A Minibinder Against a Barstar-Domain Protein, Swap by Swap

The target is a barstar-domain protein from an unclassified member of the Betaproteobacteria, and the sequence shown may be only one domain of it. Barstar itself is known as the inhibitor of the bacterial ribonuclease barnase.

Target sequence: MDTLGAMLSDPGRAGVYHLTREPWEVAAAAGAADLACFRIDIGRAHDKADFLDHIAKAMGFPQWFAGNRDALADCLKDLSWLPGKGWVVVLEKSKHFGAGHRAEFEQAMDLMAEIADFWRAQNRPFWTLVGGPEGWSPGFAPMPAEAGNA

The binder is a minibinder of 74 residues, and two of its helices, helix 2 and helix 3, face the target.

Starting binder sequence: NPDDDRLITPEERRELLRLARELARLAEGASGERRKLYEAAARQARKELAHPVTRRGARYIEEDLREAIEHARQ

In silico complex, binder last:
Amino acid sequence: MDTLGAMLSDPGRAGVYHLTREPWEVAAAAGAADLACFRIDIGRAHDKADFLDHIAKAMGFPQWFAGNRDALADCLKDLSWLPGKGWVVVLEKSKHFGAGHRAEFEQAMDLMAEIADFWRAQNRPFWTLVGGPEGWSPGFAPMPAEAGNA
Amino acid sequence: NPDDDRLITPEERRELLRLARELARLAEGASGERRKLYEAAARQARKELAHPVTRRGARYIEEDLREAIEHARQ
Repeated sequence: MDTLGAMLSDPGRAGVYHLTREPWEVAAAAGAADLACFRIDIGRAHDKADFLDHIAKAMGFPQWFAGNRDALADCLKDLSWLPGKGWVVVLEKSKHFGAGHRAEFEQAMDLMAEIADFWRAQNRPFWTLVGGPEGWSPGFAPMPAEAGNA
Repeated sequence: NPDDDRLITPEERRELLRLARELARLAEGASGERRKLYEAAARQARKELAHPVTRRGARYIEEDLREAIEHARQ
């Protein structure tokens, strides 16, 4: 297992972070570690409903998903249709929605952090990695350091 | 878009598998952590393509493969 995959496999480290690796690297490392990985481009999400719809479609939420916070939480606490030892959500191009609808984006990220706590209690990692253009900061800590880095 | 929920054709699957083979070939010329990641990316794509894949899923598989290939050619 590569050092990125080892880090992603640790439920204790999982949470909401600024994406500091390339999305394809995260997807490859997650796959090698038997973690389900979802790259979700929210660059054209114009409002909360669009944002939730992008997540729902990418993660294969069931047809009953009602497009609200409680429904999102219910789906993210289930994930039974997504096999693996844990989950990695990569949000790409987040500046447009994340800056333009900051309160709603922060509420969604607070929920993702709660979901990470929920799965951590069950020894399963749930990661949310927030990406955007070079130089933009989403206001989250960078991804944790990887072991064995020379 | 309801077209995104349709399964890819055998031809589309073969093209994605071709990209995975190209990435595996490029991995042979790399070493260390880079080689591990290129091999992992190619393996993950083949694993996903072993099952029915929607056009939406295929776009993400293709993006991963093409970005990894581009990186490997730098």

The site on the target mixes characters. Trp24, Glu25, Ala28 and Ala29 lie in helices and offer an aromatic ring, an acid and small nonpolar surfaces. Arg39 and Glu92 lie in strands and bring opposite charges. Asp2 adds another acid from a loop near the start of the chain. In the starting model, the binder's helix 2 covers Asp2, Trp24 and the alanines, while helix 3 reaches Trp24 and Arg39.

Structures and outcomes here are all computed, and no affinity has been measured. Each variant below is made from the running best and compared with it. A swap is carried forward only when its variant becomes the new running best.

1. Binder residue Glu33, in helix 2, packs on the target's Asp2, and the two acids sit close together. What happens with Glu33Leu, which replaces the acid with a nonpolar side chain?
Prediction: the variant is predicted to bind far worse, so the starting design remains the running best. Glu33 places like charge near Asp2, which looks unfavorable on paper, yet removing that charge does not help. The model gives no dependable placement for Leu33, so its contacts cannot be read, and the old ones do not explain the size of the loss.

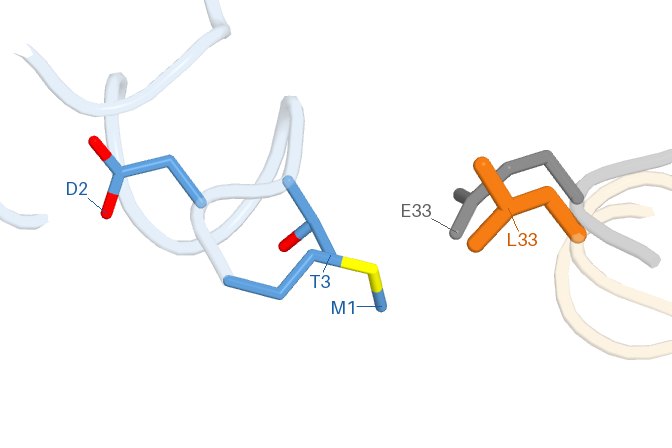
Close-up of Glu33Leu with the target's Met1, Asp2 and Thr3; the old side chain is gray, the new one orange and the target's residues blue. These views use one predicted model apiece and draw its polar contacts as dashes; a bond that most other predictions lack is treated as absent in the text.

2. Helix 3 of the binder holds Glu67, which packs on the target's Trp24 and forms a salt bridge with Arg39, and Ala68, which also packs on Trp24. What does the double variant Glu67Ser/Ala68Tyr do?
Prediction: it is predicted to destabilize the complex severely, and the running best is unchanged. Serine cannot carry the charge needed for a salt bridge, and tyrosine is much bulkier than alanine. Either change might plausibly hurt, but they are made together, so the loss cannot be assigned to one. Neither new side chain has a trustworthy modelled position.

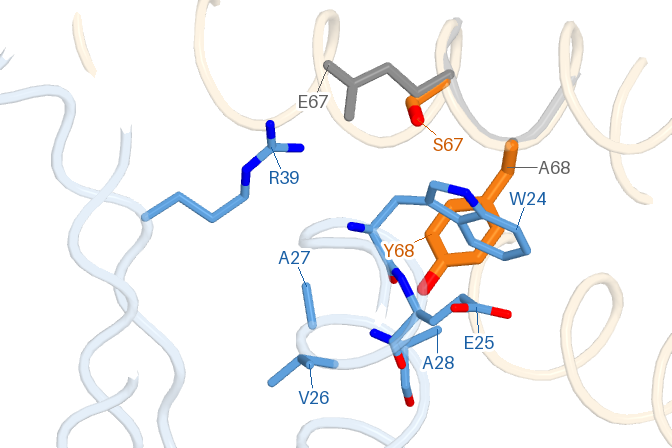
Close-up of Glu67Ser/Ala68Tyr, laid onto the earlier design's pose, with the target's Trp24, Glu25, Val26, Ala27, Ala28 and Arg39.

3. Binder residue Asp64, in helix 3, packs on the target's Arg39 and forms a salt bridge with it. How does Asp64Trp fare, with a large aromatic ring in place of a small acid?
Prediction: the modelled interaction gets far weaker, and the running best stays as it is. Tryptophan cannot form the salt bridge and is much larger than aspartate. A likely inference is that this spot beside Arg39 suits a compact polar side chain better than a bulky ring, though the contacts of Trp64 are too uncertain to confirm it.

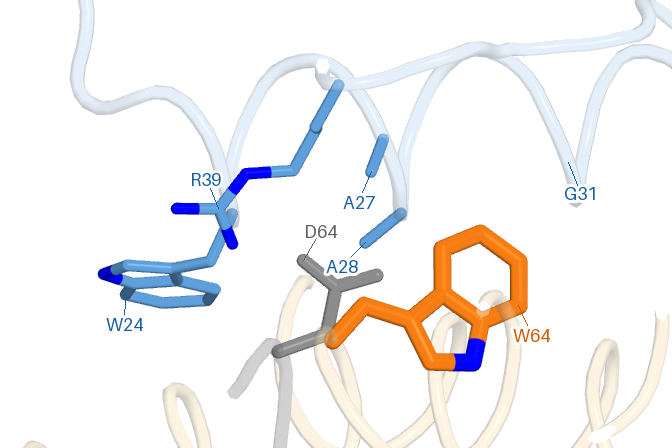
Close-up of Asp64Trp with the target's Trp24, Ala27, Ala28, Gly31 and Arg39.

4. Binder residue Leu37 sits in helix 2 and packs on the target's Trp24, Glu25 and Ala29. Can Leu37Met, a swap between two nonpolar side chains, serve as well?
Prediction: no, this variant is predicted to bind worse, and Leu37 is kept. Methionine is also nonpolar, so loss of greasy character is not the explanation. Its shape and flexibility differ from leucine's, and the inference is that the fit here is particular. The model does not place Met37 reliably enough to show which contacts change.

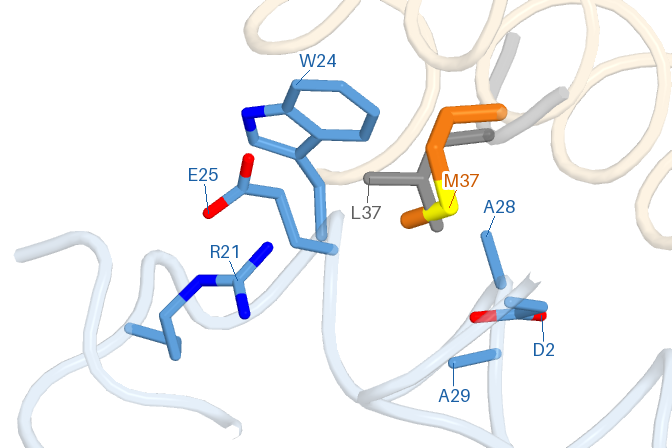
Close-up of Leu37Met with the target's Asp2, Arg21, Trp24, Glu25, Ala28 and Ala29.

5. Binder residue Thr9 lies in a loop with no steady contact to the target, while Tyr38, in helix 2, packs on the target's Trp24. What comes of Thr9Ser/Tyr38Leu?
Prediction: the pair is predicted to strengthen binding, and the variant becomes the new running best. Leu38 still packs on Trp24, while Ser9, like Thr9, has no steady contact. Elsewhere on the binder, Glu33 now packs on the target's Thr3, Leu37 on Asp2 and Ala41 on Trp24. Leucine keeps a nonpolar surface against the ring, but the two swaps arrive together, so neither can be credited alone.

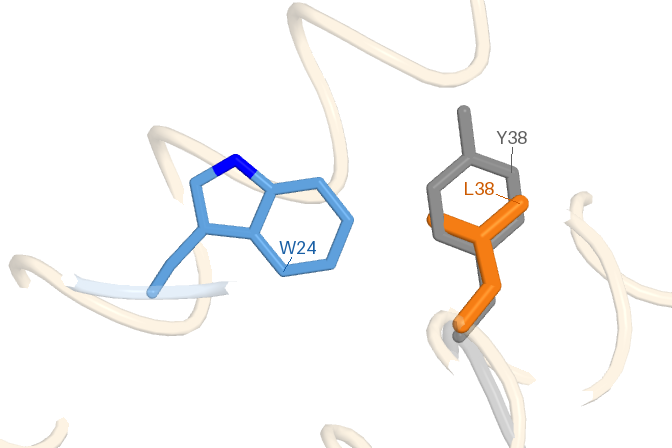
Close-up of Tyr38Leu with the target's Trp24.

6. Binder residue Tyr60, in helix 3, packs on the target's Arg39, and its side chain hydrogen-bonds to that residue's backbone. Does Tyr60Asp, which puts an acid near the arginine, improve matters?
Prediction: the variant is predicted to bind more weakly, and the running best keeps Tyr60. Asp60 has only a marginal contact with Arg39, although the binder's Asp64 gains packing there. Opposite charge alone does not rescue the position. The reasonable inference is that the smaller aspartate cannot replace the broad contact of the tyrosine.

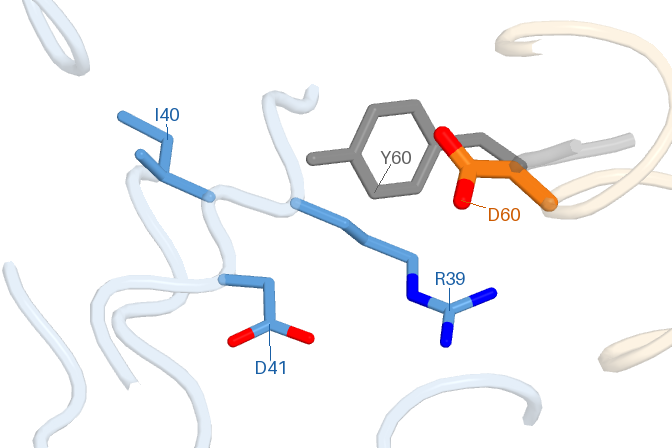
Close-up of Tyr60Asp with the target's Arg39, Ile40 and Asp41.

7. In the running best, binder residue Glu33 in helix 2 packs on the target's Asp2 and Thr3, and its side chain hydrogen-bonds to the backbone of Thr3. What does Glu33Arg do, given the acid at Asp2?
Prediction: it is predicted to weaken binding greatly, so Glu33 stays. On charge alone, arginine near Asp2 might look like an improvement, which makes this a useful warning. The swap takes away the acid that hydrogen-bonds to Thr3, and that may contribute to the loss. No secure pose is available for Arg33, so the cause remains open.

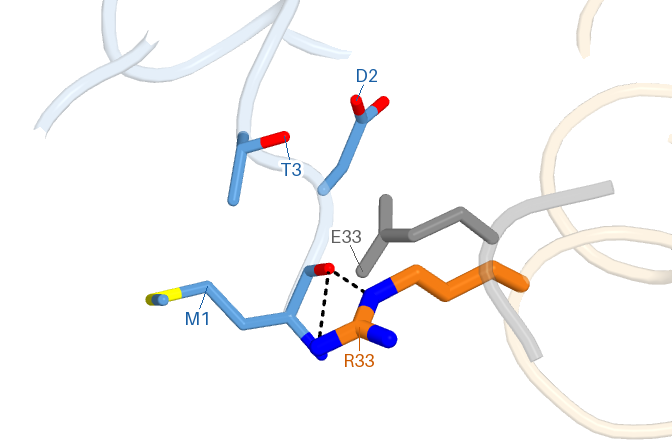
Close-up of Glu33Arg with the target's Met1, Asp2 and Thr3.

8. Binder residue Lys36, in helix 2, packs on the target's Asp2, and Ala68, in helix 3, packs on Trp24. What follows from Lys36Ala/Ala68Ser?
Prediction: the complex is predicted to be destabilized by a wide margin, and neither swap is carried forward. Alanine lacks lysine's length and positive charge, both of which suit a neighbor like Asp2. Serine makes position 68 more polar beside an aromatic ring. The loss belongs to the pair, and the model leaves both replacements without a clear position.

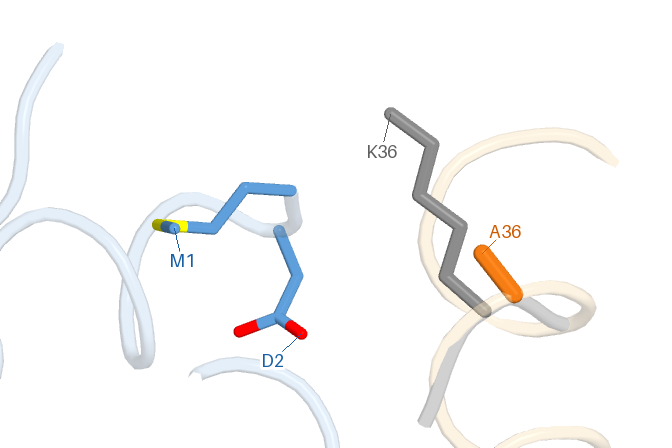
Close-up of Lys36Ala, laid onto the earlier design's pose, with the target's Met1 and Asp2.

9. Binder residue Leu37 packs on the target's Asp2 and Ala29 from helix 2, while Glu63, in helix 3, forms a salt bridge with Arg39. How does Leu37Val/Glu63Gln compare?
Prediction: the modelled interaction becomes much weaker, and the running best is retained. Valine is shorter than leucine, and glutamine is neutral, so it cannot maintain a salt bridge. Both changes offer a plausible reason for the loss, but nothing here separates them. The new contacts are not resolved with any confidence.

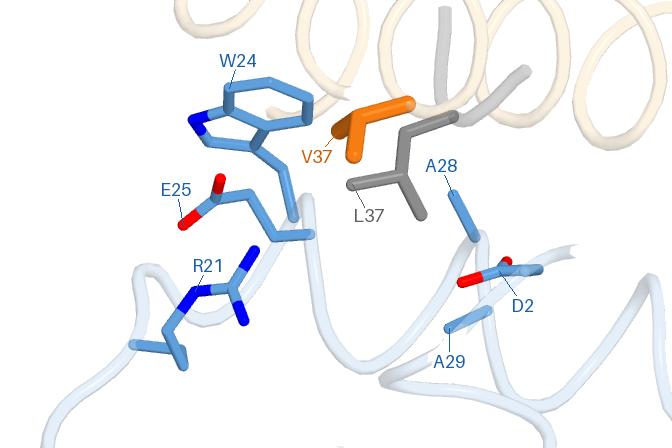
Close-up of Leu37Val with the target's Asp2, Arg21, Trp24, Glu25, Ala28 and Ala29.

10. Binder residue His71 is in helix 3 and packs on the target's Trp24. What is the effect of His71Ser, which trades a ring for a small polar side chain?
Prediction: this variant is predicted to bind better and becomes the new running best. Ser71 still packs on Trp24, so the listed contact is the same before and after. The smaller side chain is evidently tolerated in the model, but the contacts do not explain why it gives an improvement.

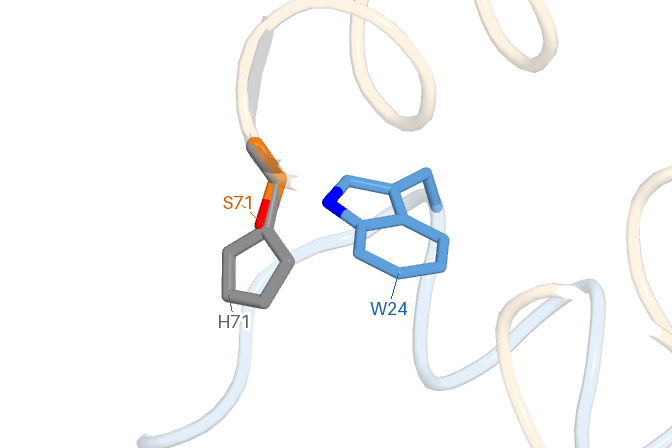
Close-up of His71Ser with the target's Trp24.

11. Binder residue Ala68, in helix 3, packs on the target's Trp24. Would Ala68Ile, with more nonpolar surface, do better against that ring?
Prediction: it is predicted to bind worse, and Ala68 remains. Ile68 does pack on Trp24, but contacts change elsewhere: the binder's Leu37 loses Asp2, Ala40 loses Ala28 and Ala41 loses Trp24. Glu33 now hydrogen-bonds to the backbone of Leu4 and forms a salt bridge with Arg21, but it also sits near the like charge of Glu146. The inference is that isoleucine's extra bulk disturbs the neighboring fit.

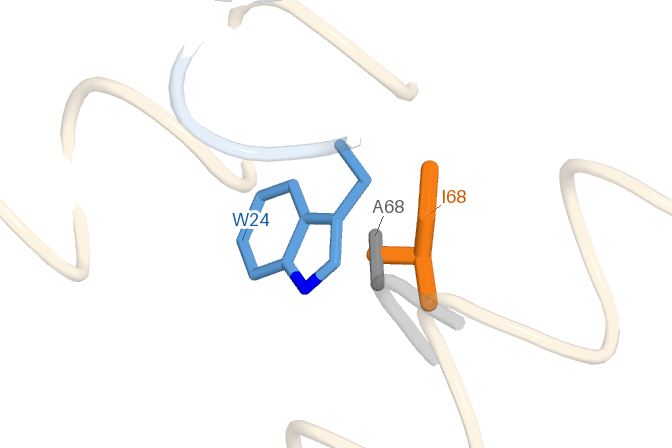
Close-up of Ala68Ile with the target's Trp24.

12. Two helix 2 positions change next. Binder residue Glu33 packs on the target's Asp2 and Thr3 and hydrogen-bonds to the backbone of Thr3; Ala40 packs on Ala28. What does Glu33Tyr/Ala40Ser do?
Prediction: the pair is predicted to weaken binding, leaving the running best in place. Tyr33 keeps Thr3 but now hydrogen-bonds to the backbone of Gly5. Ser40 keeps Ala28 and adds hydrogen bonds to the backbone of Ala28 and Ala32. Meanwhile, the binder's Lys36 and Leu37 lose Asp2, and Tyr60 loses its hydrogen bond to Arg39's backbone. Added hydrogen bonds do not guarantee a gain, and the swaps cannot be judged separately.

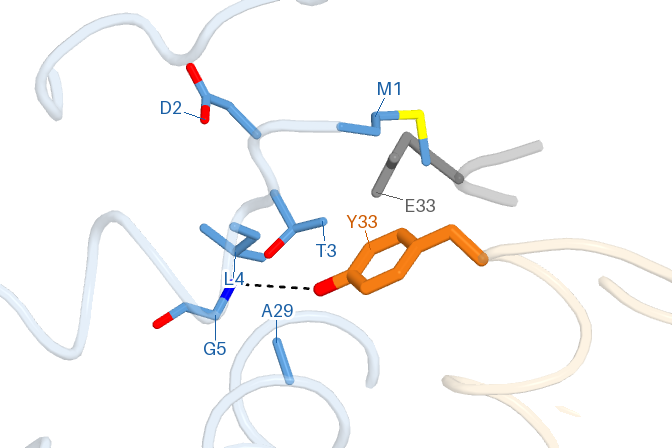
Close-up of Glu33Tyr with the target's Met1, Asp2, Thr3, Leu4, Gly5 and Ala29.

13. Binder residue Leu37, in helix 2, packs on the target's Asp2, Trp24, Glu25 and Ala29. Glu67, in helix 3, packs on Trp24 and forms a salt bridge with Arg39. What happens with Leu37Val/Glu67Ser?
Prediction: the variant is predicted to bind far more weakly, and both original residues stay. Val37 keeps only Glu25 and Ala29, while Ser67 exchanges its predecessor's contacts for a hydrogen bond to Trp24. The binder's Lys36 also loses Asp2, and Tyr60 loses its hydrogen bond to Arg39's backbone. A shorter nonpolar side chain and a missing charge both fit the result, but their shares are unknown.

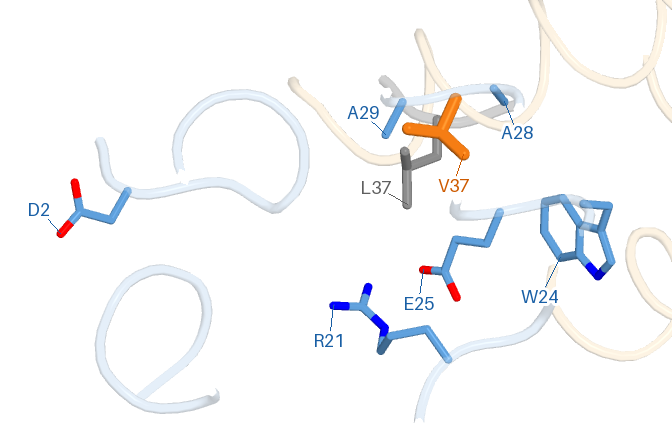
Close-up of Leu37Val with the target's Asp2, Arg21, Trp24, Glu25, Ala28 and Ala29.

14. Binder residue Asp64, in helix 3, forms a salt bridge with the target's Arg39. What does Asp64Asn do, keeping the size nearly constant but removing the charge?
Prediction: the complex is predicted to be stabilized by a large margin, and this variant becomes the new running best. Asn64 hydrogen-bonds to Arg39 in place of the salt bridge. The binder's Tyr60 shifts its hydrogen bond from the backbone of Arg39 to that of Cys37 and gains packing on Phe38. Asparagine is compact and polar, which plausibly lets it stay paired with the arginine, but the contacts do not fully account for so large a gain.

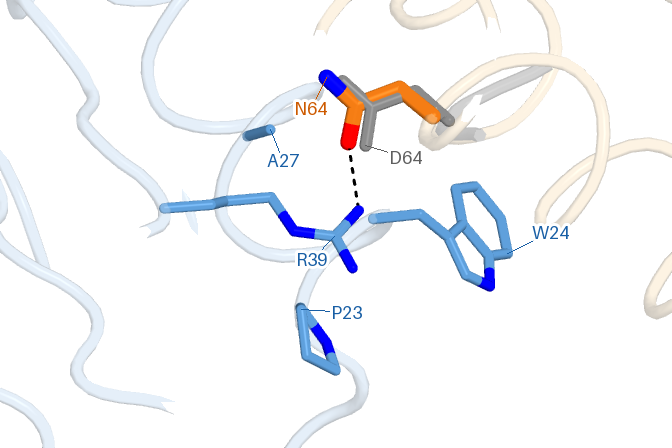
Close-up of Asp64Asn with the target's Pro23, Trp24, Ala27 and Arg39.

15. Binder residue Ala40 packs on the target's Ala28, and Lys47 lies at the fringe near Asp34; both are in helix 2. What is the result of Ala40Met/Lys47Gly?
Prediction: the modelled interaction gets weaker, and the swaps are dropped. Met40 reaches more of the target, packing on Asp2, Ala28, Ala29 and Ala32, while Gly47 has no steady contact. However, the binder's Lys36 and Leu37 both lose Asp2, and Glu67 comes near the like charge of Glu92. One inference is that the larger methionine crowds its neighbors, but the glycine swap may also matter.

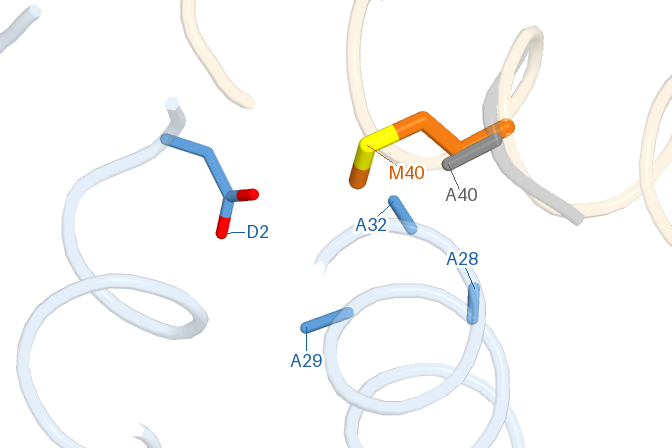
Close-up of Ala40Met with the target's Asp2, Ala28, Ala29 and Ala32.

16. Binder residue Leu37, in helix 2, packs on the target's Asp2, Trp24, Glu25 and Ala29. With two acids among those neighbors, does Leu37Arg help?
Prediction: it is predicted to bind far worse, so Leu37 is kept. The nearby acids might seem to invite a positive charge, but arginine is long and charged where leucine offers a nonpolar surface. That loss of nonpolar packing is the likely reason, although Arg37 has no well-defined modelled contacts to test it.

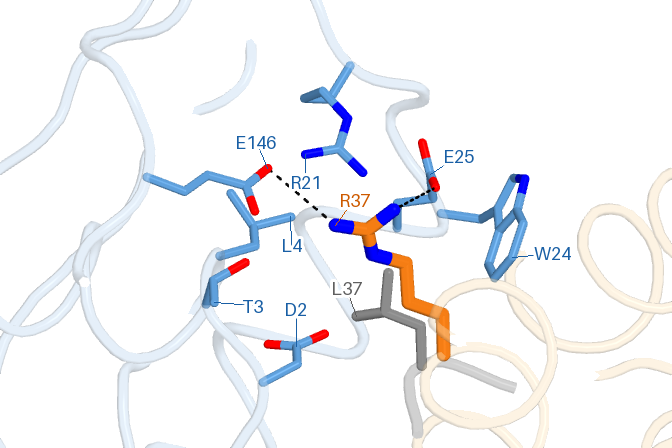
Close-up of Leu37Arg with the target's Asp2, Thr3, Leu4, Arg21, Trp24, Glu25 and Glu146.

17. Binder residue Glu67, in helix 3, packs on the target's Trp24 and forms a salt bridge with Arg39. Can Glu67Met keep enough of this interface by packing alone?
Prediction: the swap is predicted to destabilize the complex strongly, and the running best is unchanged. Met67 still packs on Trp24, but the salt bridge is gone. The binder's Tyr60 also loses Cys37 and Phe38 and returns to the backbone of Arg39, while Asn64 now packs on Trp24. Because methionine is uncharged, losing the pairing with Arg39 is a likely contributor.

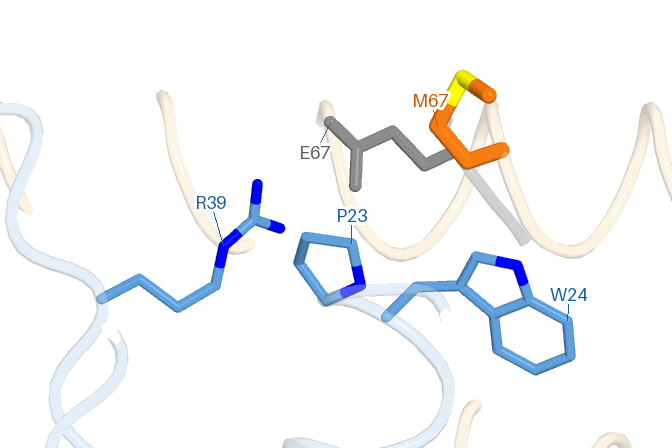
Close-up of Glu67Met with the target's Pro23, Trp24 and Arg39.

18. Binder residue Glu33, in helix 2, packs on the target's Asp2 and Thr3 and hydrogen-bonds to the backbone of Thr3. What does the shorter acid in Glu33Asp change?
Prediction: it is predicted to bind about as well as the running best, which therefore stays in place. Asp33 keeps the packing and the hydrogen bond to Thr3's backbone, and adds one to Thr3's side chain. It also lies near the like charge of Glu146. Keeping the acid and its main contacts plausibly explains why so little changes.

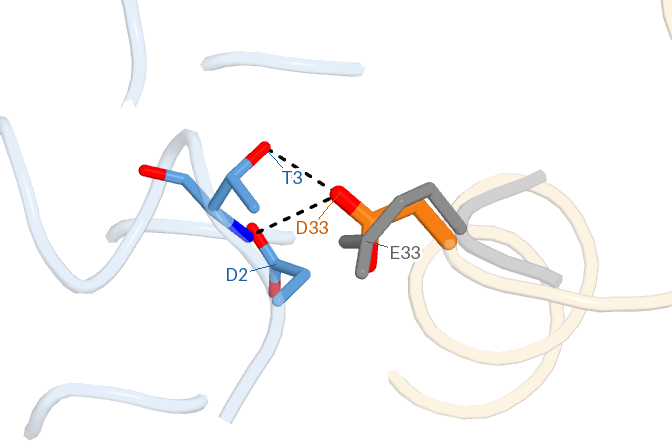
Close-up of Glu33Asp with the target's Asp2 and Thr3.

19. Binder residue Leu37, in helix 2, still packs on the target's Asp2, Trp24, Glu25 and Ala29. What does Leu37Lys do at this position?
Prediction: the variant is predicted to bind far more weakly, and Leu37 remains. Lysine could in principle attract the nearby acids, but it gives up leucine's compact nonpolar surface. That is the probable reason for the loss, though the model does not settle on a clear arrangement for Lys37.

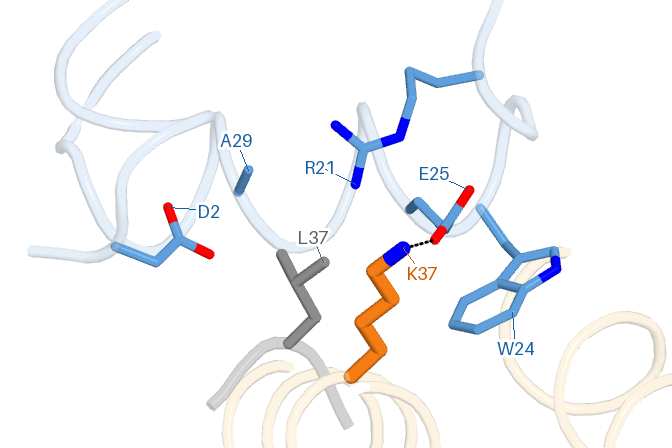
Close-up of Leu37Lys with the target's Asp2, Arg21, Trp24, Glu25 and Ala29.

The overall best is the variant from paragraph 14. It carries Thr9Ser, Tyr38Leu, His71Ser and Asp64Asn, and is predicted to bind far better than the starting design.

Final binder sequence: NPDDDRLISPEERRELLRLARELARLAEGASGERRKLLEAAARQARKELAHPVTRRGARYIEENLREAIESARQ

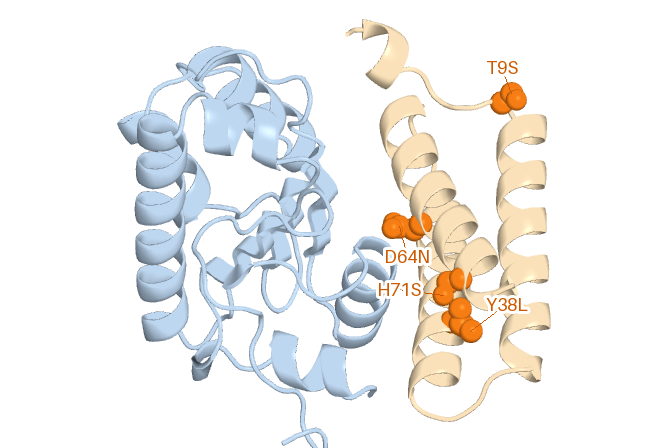
The whole final complex, with the target pale blue, the binder pale orange and the side chains that differ from the start shown as orange spheres.

What does this target want from a binder? The predictions favor a nonpolar patch on helix 2, centered on Leu37, against the target's Trp24, Glu25 and Ala29. Leucine is the safest choice there: methionine alone is predicted to be worse, arginine and lysine alone far worse, and valine appears only in pairs that lose heavily. Leu38 also suits Trp24, though its gain came together with Thr9Ser.

Around Arg39, the predictions favor polar side chains matched to each position. Position 64 wants compact asparagine, with aspartate weaker and tryptophan far weaker. Position 67 wants glutamate, since methionine alone costs a great deal. Glu63 also pairs with Arg39, but its one replacement came with another swap. Tyr60 is worth keeping over aspartate.

Near the target's Asp2 and Thr3, position 33 favors an acid. Glutamate and aspartate are about equal, while leucine and arginine are far worse, even though an acid sits close to Asp2. Lys36 looks sensible beside Asp2, but its removal was never tested alone.

Small side chains suit the tight spots. Ala68 is predicted to beat isoleucine, and Ser71 to beat histidine, both against Trp24. Ala40 is a cautious choice, because its replacements were tested only in pairs. Above all, avoid choosing a swap by charge attraction or added contact alone: at this site, both can accompany a weaker predicted complex.